A tryptophan on a helix, with arginines, glutamates and a histidine nearby, marks this site on a BPL/LPL catalytic domain-containing protein from Desulfovibrio. The binder is a nanobody. Its structures and binding effects, however believable, are computed rather than measured.

Target: MGRGQLRRQWVSPPGNVYASVVLPQPGPGWSELLPLLAGWCFSRALEGLGFPVRLKWPNDFLLYDRKVAGMLLEERGGRLVLGVGLNLASVPDPGSLRQGCAVPAGTLCADGPLPGPLSLWTALVNAVRKGYTDSSDVVDPSHFPSLVTERLAWMGRRVLVVDGEESAYPARIMGLSDRGGLLLERDGRTEVLFSGSVAPL

Starting nanobody: QVQLVESGGGLVQVGGSLRLSCVVSGSIGRIISMGWYRQAPGKRREMVADILESGKIHYAGSVKGRFTISRDNAKKTSYLQMNNVKPEDTGVYYCRLMTYNDYWGQGTQVTVSS

Computed backbone of the complex, before any changes:
């Protein structure tokens, strides 16, 4: 629904559109890993749709080092609700299609015709829900952070860690802890970050 | 179509050895892991061993020190060397390939007899 003017736009600006996916509660041992499990399922669903993203801890997704999506996991009335935002590529003109994708900064791209936004979201939602059920039933929670590390953005790189409004420092990403925190190397020491964000140096 | 074909199962005496192989064919995406799972009658499927794209290996506690997982990336094959087998190792062994999707073989029976 697009309403004209000044533009009562239902059209989603990048990163500001949320669709929601209701997920069942996972089995025992997943409580501290829920955000990672949701992010893992979302990243695999995107990769299956042709978008080989990396997870930027804790809840952003990069394609070729640009943020193309984000997520937020919430609990409402005993249910898990995964909110996701996705930057969509513009419909390219015919010239752009002949060269593969036109890739504006931070948007999705594919080699063939993209499905419409609703079809893309439907496929993504279905893939996330299926992957969540399969992963939570089969994968051991104690093994899971190692699997996520295989798709973690900036593994082994130095980044700027933002840990609170007044704290930022360089550190090297070393992986994930058993509880889903970000493992960092700083001044020869290993530290674990459970909240905050990372950015390029 | 991605296909996983297990081989090497069969009857083995307690304390003996067996080597399972899993050959992956078809066009696959980027690999996250190749692994082995097993299912005894009436039980849920459980992980036996897993080797990640990075080379990191995980074993179930019940097989650590007795089983060895390895892979040959050129042949798209994983192997499970089962040594010093016990009756509790009896079951159907499934190869698993994890990419953006989960792929399973049809399973191969391993029976440990005294």
């Amino acid at each position: 629904m697009g309403r004209g003017q000044l533009r009562r736009q239902w059209v989603s600006p990048p990163g500001n559109v949320y669709a929601s996916v209701v997920l069942p509660q996972p089995g025992p041992g997943w409580s501290e890993l829920l955000p990672l499990l949701a992010g893992w399922c979302f990243s695999r669903a995107l990769e299956g749709l042709g978008f080989p993203v990396r997870l930027k801890w804790p809840n952003d997704f990069l394609l070729y080092d640009r943020k193309v999506a984000g997520m937020l996991l919430e609990e409402r009335g005993g249910r898990l609700v995964l909110g996701v935002g996705l930057n969509l590529a513009s419909v390219p003109d015919p010239g752009s299609l002949r060269q593969g994708c036109a890739v504006p900064a931070g948007t999705l791209c594919a080699d063939g015709p993209l499905p419409g936004p609703l079809s893309l979201w439907t496929a993504l939602v279905n893939a996330v829900r299926k992957g969540y059920t399969d992963s939570s039933d089969v994968v051991d929670p104690s093994h899971f952070p190692s699997l996520v590390t295989e798709r973690l953005a900036w593994m082994g790189r130095r980044v700027l860690v933002v840990d609170g409004e007044e704290s930022a420092y360089p550190a090297r990403i070393m992986g994930l802890s058993d509880r889903g925190g970000l493992l960092l190397e700083r001044d020869g020491r290993t530290e674990v970050l459970f909240s905050g964000s990372v950015a390029p140096l | 179509q991605v296909q996983l074909v297990e081989s090497g199962g069969g009857l083995v005496q307690v304390g003996g050895s067996l080597r399972l192989s899993c050959v992956v064919s078809g066009s696959i995406g980027r690999i996250i892991s190749m692994g082995w799972y097993r299912q005894a009658p009436g039980k849920r499927r459980e992980m036996v061993a897993d080797i990640l794209e990075s080379g990191k290996i995980h074993y179930a506690g019940s097989v650590k020190g007795r089983f060895t997982i390895s892979r040959d990336n050129a042949k798209k094959t994983s192997y499970l060397q089962m040594n010093n087998v016990k009756p509790e190792d009896t079951g159907v062994y499934y190869c698993r390939l994890m990419t953006y999707n989960d792929y399973w073989g049809q399973g191969t029976q391993v029976t440990v007899s005294s």

Numbering is sequential along each chain, with no antibody scheme. Every replacement is in the nanobody, and each mutant is compared with the parent, the best design so far.

## Mutant 1

What do I31L in CDR1 and H58N in CDR2 do together?

Prediction: They are predicted to destabilize the complex greatly. In the parent, I31 grazes target R151 and H58 rests against target H143. The smaller asparagine may lose that ring contact, but the mutant has no reliable pose, and neither replacement is tested alone.

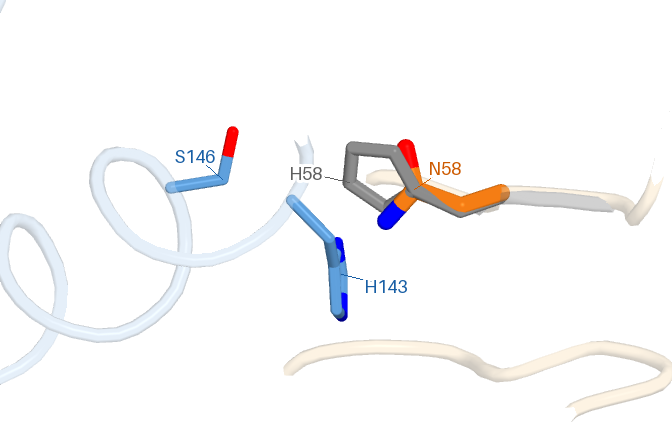
H58N, overlaid on the parent's pose near H143 and S146, with the old side chain gray, the new one orange and target residues blue. In every panel, a dashed line is a polar contact in that particular model; the description keeps to bonds found in a majority of the models.

## Mutant 2

How does I32L in CDR1 fare?

Prediction: Predicted affinity is far lower. I32 sits against target W40, E150 and R151, whereas the mutant cannot be placed with confidence. Leucine is equally large but branches farther from the backbone, so shape probably matters here.

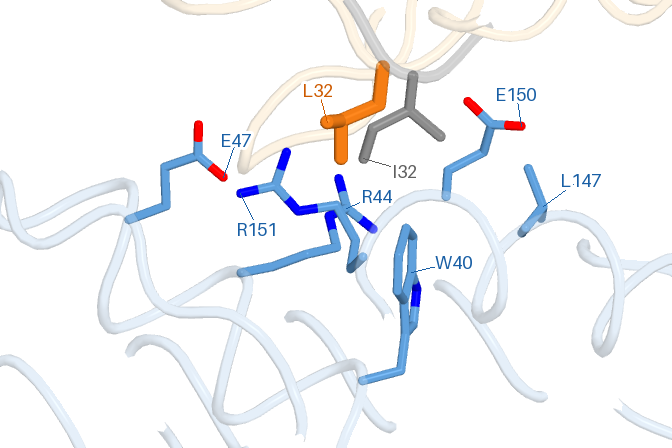
I32L among target W40, L147, E150 and R151.

## Mutant 3

What follows from S33Y in CDR1?

Prediction: It is predicted to impair binding severely. S33 only brushes target L147. No dependable pose emerges with tyrosine, whose ring may be too bulky for the space.

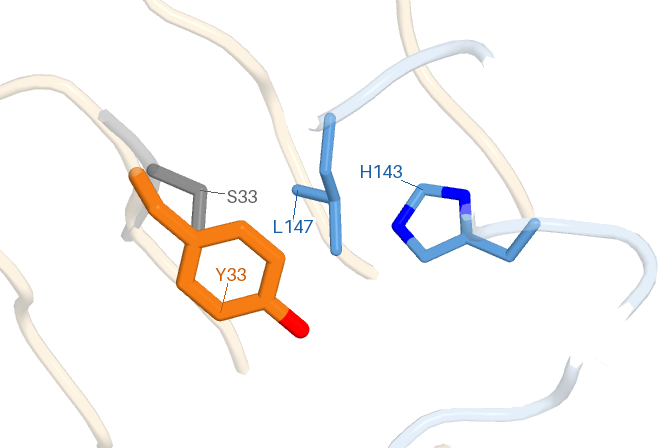
S33Y, overlaid on the parent's pose near target H143 and L147.

## Mutant 4

What is the effect of L52R in CDR2?

Prediction: Predicted affinity decreases sharply. L52 lies against target S146 and E150. Arginine could in principle pair with the glutamate, but the mutant's placement is uncertain, suggesting that leucine's compact, nonpolar shape fits better.

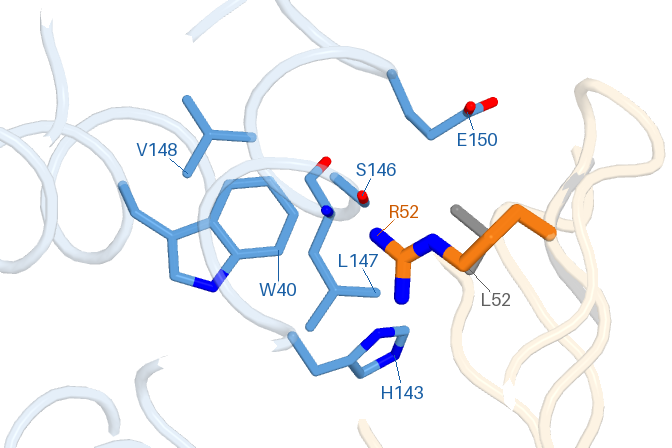
L52R, overlaid on the parent's pose near target H143, S146, L147 and E150.

## Mutant 5

How does L52K combine with Y100N in CDR3?

Prediction: The pair is predicted to destabilize the complex strongly, and no trustworthy pose results. The parent's L52 meets target S146 and E150, while Y100 covers target E47 and G48. Both replacements give up hydrophobic surface, and either could be responsible.

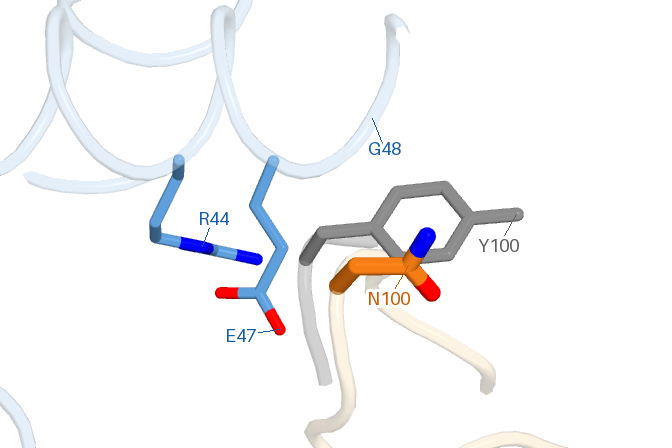
Y100N, overlaid on the parent's pose near target R44, E47 and G48.

## Mutant 6

What if Y100N is paired with S33T?

Prediction: Predicted affinity is again much lower, with the pose unresolved. Threonine adds a methyl group beside target L147, and asparagine removes the ring that lies on target E47 and G48. Y100N is common to this mutant and the previous one, but its own effect is not isolated.

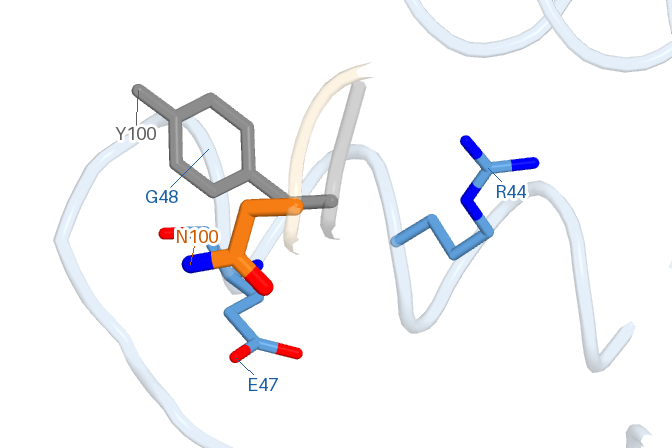
Y100N in this mutant, overlaid on the parent's pose near target R44, E47 and G48.

## Mutant 7

What does K56S in CDR2 do?

Prediction: It is predicted to impair binding greatly. K56 hydrogen-bonds to target S146, which serine may be too short to reach. With no credible pose for the mutant, that explanation is tentative.

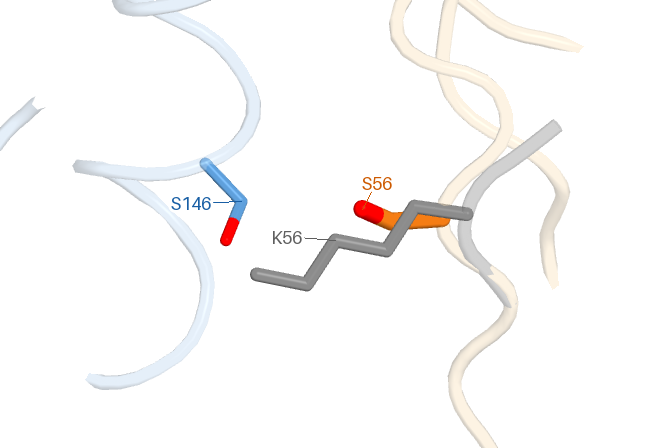
K56S, overlaid on the parent's pose near target S146.

## Mutant 8

How does Y100V compare with the parent?

Prediction: Predicted affinity increases. Valine keeps tyrosine's contact with target E47 and G48 and adds a backbone hydrogen bond to target R44, perhaps because the smaller side chain lets the loop settle. Binder L52 gains contact with target H143 and L147, while I32 leaves target E150. This mutant becomes the parent.

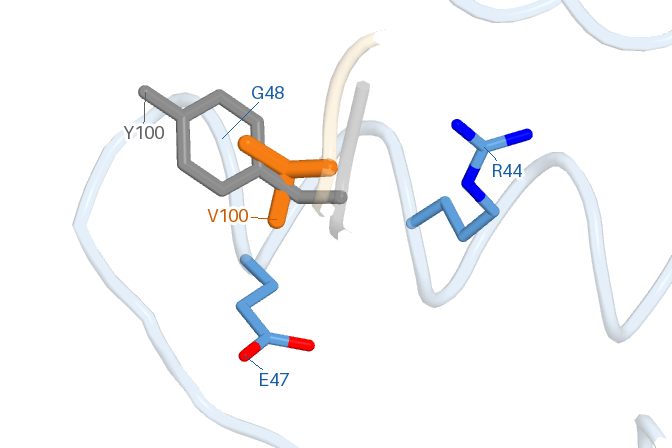
Y100V beside target R44, E47 and G48.

## Mutant 9

What happens with M98I in CDR3?

Prediction: It is predicted to stabilize the complex. Methionine touches target R44 and L147; isoleucine touches W40 and L147, a hydrophobic pair likely to suit its stiffer, branched shape. Binder I32 regains target E150, and L52 loses its added contacts. K56 also loses its hydrogen bond to target S146, so that bond appears dispensable. M98I is carried forward.

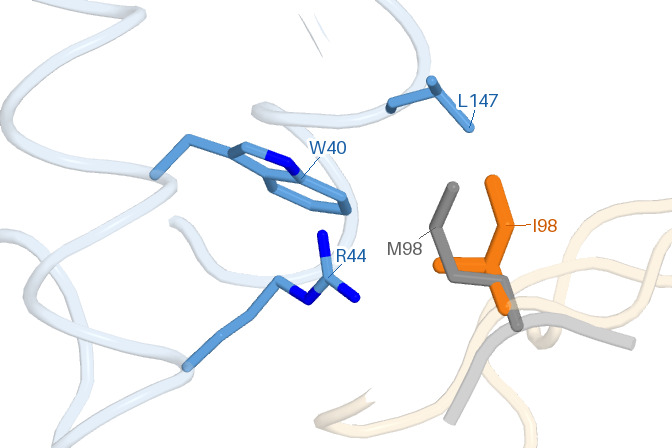
M98I beside target W40, R44 and L147.

## Mutant 10

What comes of R30W in CDR1?

Prediction: Predicted affinity falls steeply. In this parent, R30 forms a salt bridge with target E47, despite the nearby positive charges of target R54 and R151. Tryptophan yields no convincing pose and may be ill suited to such charged surroundings.

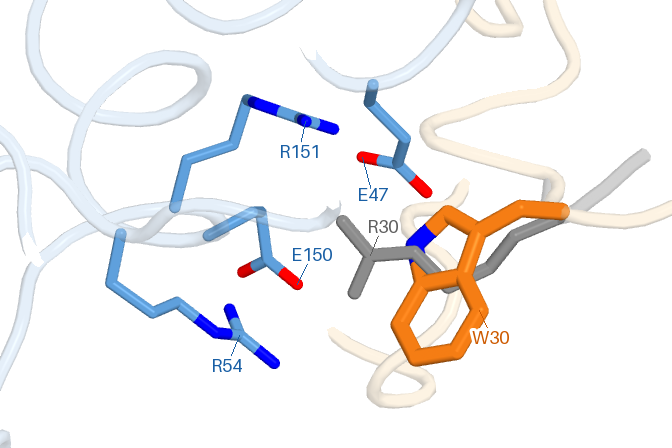
R30W, overlaid on the parent's pose near target E47, R54 and R151.

## Mutant 11

How do L52T and K56T act together?

Prediction: They are predicted to impair binding. L52 lies on target S146 and E150, and K56 skims S146. The mutant shifts, putting both threonines against target L118, with T52 also on S119. Binder I98 loses target L147, and N101 loses its backbone hydrogen bond to target R44. The shorter side chains may anchor CDR2 less well.

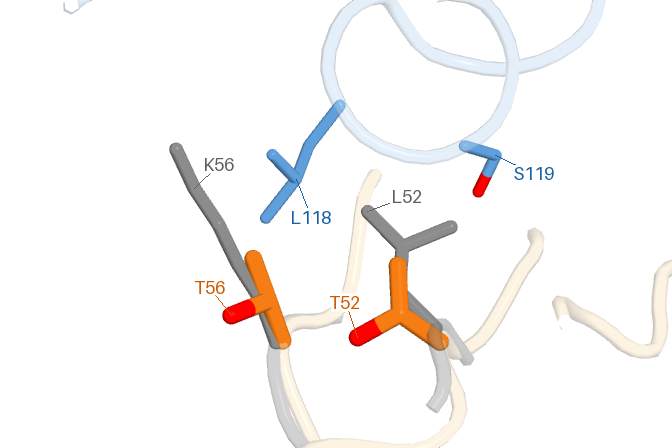
L52T and K56T near target L118 and S119, with the parent overlaid on the new pose.

## Mutant 12

What do I98V and V100T do to binding?

Prediction: Predicted affinity is far lower. The parent's contacts with target W40, L147, R44, E47 and G48 give way to a different pose, with V98 on target T190 and T100 grazing target D178. Less bulk at 98, more polarity at 100, or both may loosen CDR3's hold.

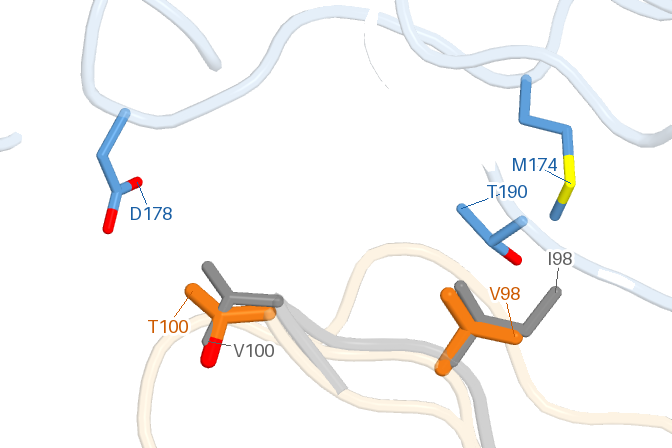
I98V and V100T near target M174, D178 and T190, with the parent overlaid on the new pose.

## Mutant 13

How does S54Y in CDR2 fare?

Prediction: It is predicted to destabilize the complex substantially. S54 hydrogen-bonds to target E150 through both backbone and side chain. Tyrosine still touches E150 but bonds to target S146 instead. The pose shifts and binder I32 loses target W40, E150 and R151, a loss that probably outweighs the new bonds.

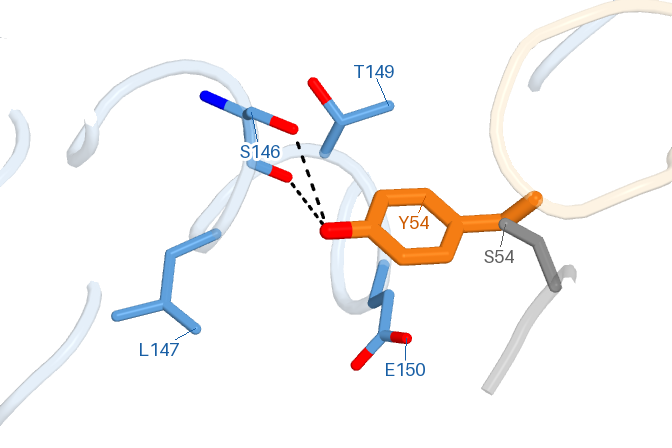
S54Y beside target S146, L147, T149 and E150.

## Mutant 14

What results from R96Y with N101I, both in CDR3?

Prediction: The pair is predicted to improve binding. R96 only skims target D134, V138 and V139, whereas tyrosine rests on V138, plausibly a good hydrophobic match. I101 loses asparagine's backbone hydrogen bond to target R44 and hardly reaches that residue. Binder E53 gains a salt bridge with target R151. Neither replacement can be credited alone, and both enter the parent.

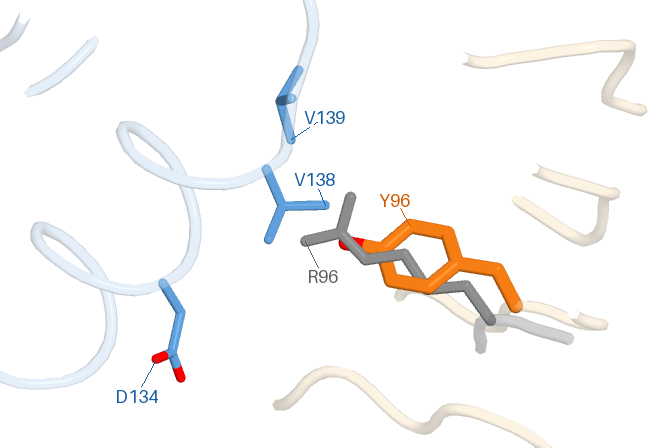
R96Y beside target D134, V138 and V139.

## Mutant 15

What about Y96R together with V100G?

Prediction: Predicted affinity decreases greatly. Arginine gives up the contact with target V138 and brings positive charge near target R44. Glycine loses valine's backbone hydrogen bond to R44 and scarcely meets target E47 and G48. Binder W104 also leaves V138. Repulsion and a looser loop may both contribute.

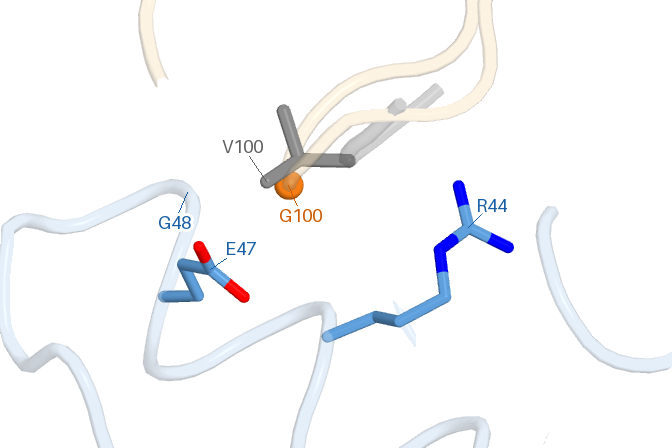
V100G beside target R44, E47 and G48.

## Mutant 16

How do R30Y and V100I fare together?

Prediction: They are predicted to impair binding severely. R30 sits near the like charge of target R54, while tyrosine just brushes target E47 and R151. I100 keeps valine's contacts, and binder H58 gains a hydrogen bond to target S146. The contacts do not explain the drop, though the result with R30W casts suspicion on an aromatic at 30.

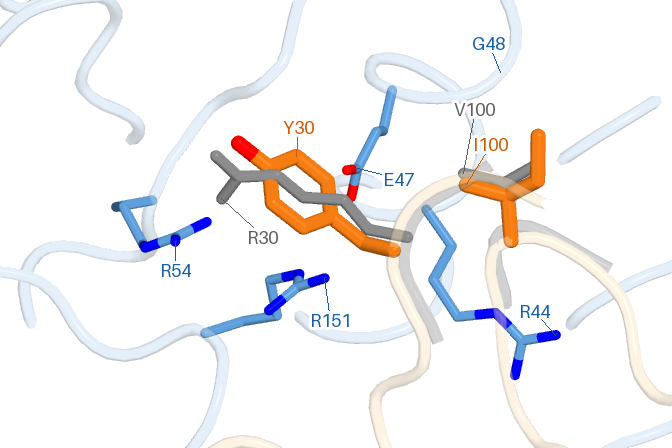
R30Y and V100I among target R44, E47, G48, R54 and R151.

## Mutant 17

What does I32V do?

Prediction: Predicted affinity is lower. Valine keeps isoleucine's contacts with target W40 and E150 but trades R151 for L147. Taken with I32L, this suggests that the spot favors both isoleucine's length and its branching.

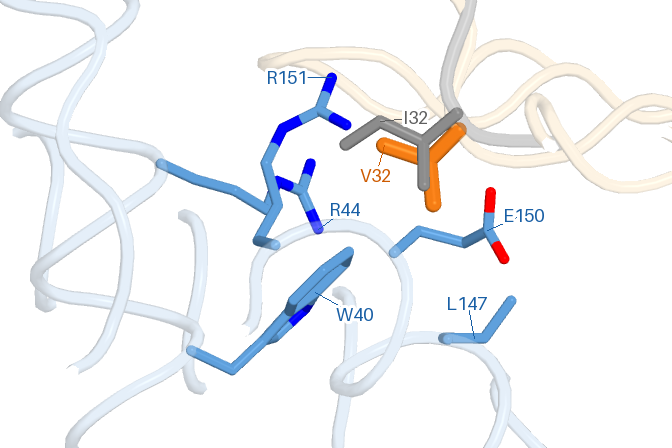
I32V among target W40, L147, E150 and R151.

## Mutant 18

What is the effect of L52M with I98V?

Prediction: The pair is predicted to destabilize the complex. Methionine adds target L147 to leucine's contacts with S146 and E150, while V98 keeps target W40 but loses L147. Binder D50 no longer presses against target H143, and V100 loses its backbone hydrogen bond to target R44. Weaker CDR3 packing is a possible cause, though neither replacement is isolated.

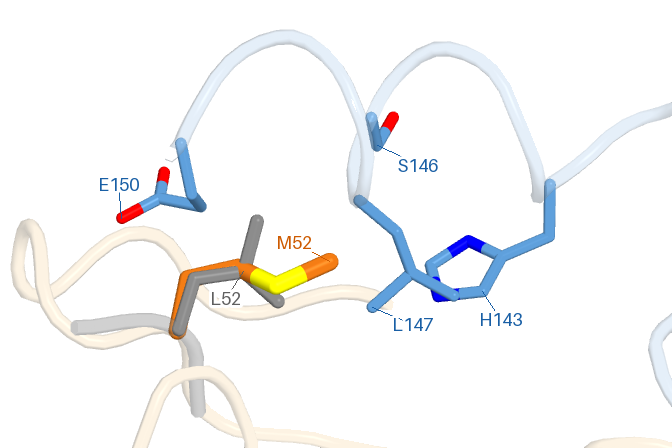
L52M beside target H143, S146, L147 and E150.

## The resulting design

The best design is mutant 14, carrying R96Y, M98I, V100 from Y100V, and N101I. Its predicted affinity is far higher than the starting nanobody's, and its interface is modelled with confidence.

Final nanobody: QVQLVESGGGLVQVGGSLRLSCVVSGSIGRIISMGWYRQAPGKRREMVADILESGKIHYAGSVKGRFTISRDNAKKTSYLQMNNVKPEDTGVYYCYLITVIDYWGQGTQVTVSS

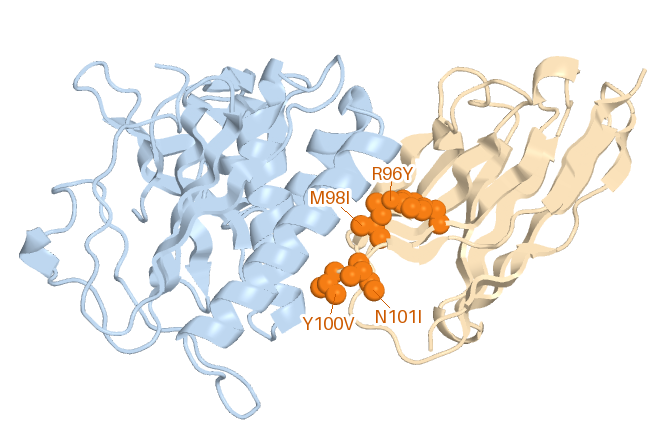
The final complex, with the target pale blue, the binder pale orange and side chains that differ from the start as orange spheres.

## What this target wants

The predictions favor branched hydrophobic side chains at the center: isoleucine at binder positions 32 and 98 against target W40, with I98 also reaching L147, and valine at 100 over target E47 and G48. Target R44 is held by the backbones of binder T99 and V100 and a salt bridge from D102. Binder Y96, favored together with I101, joins W104 on target V138.

In CDR2, they favor keeping leucine at 52 against target S146 and E150, a small hydrogen-bonding serine at 54 for E150, and glutamate at 53 for R151. Binder D50 and H58, with framework M47, surround target H143.

The predictions argue against aromatics at binder positions 30, 33 and 54, positive charge at 52, serine at 56, and even the conservative leucine or valine at 32. Valine at 98 and polar residues or glycine at 100 also look unfavorable, though they appear only alongside other replacements.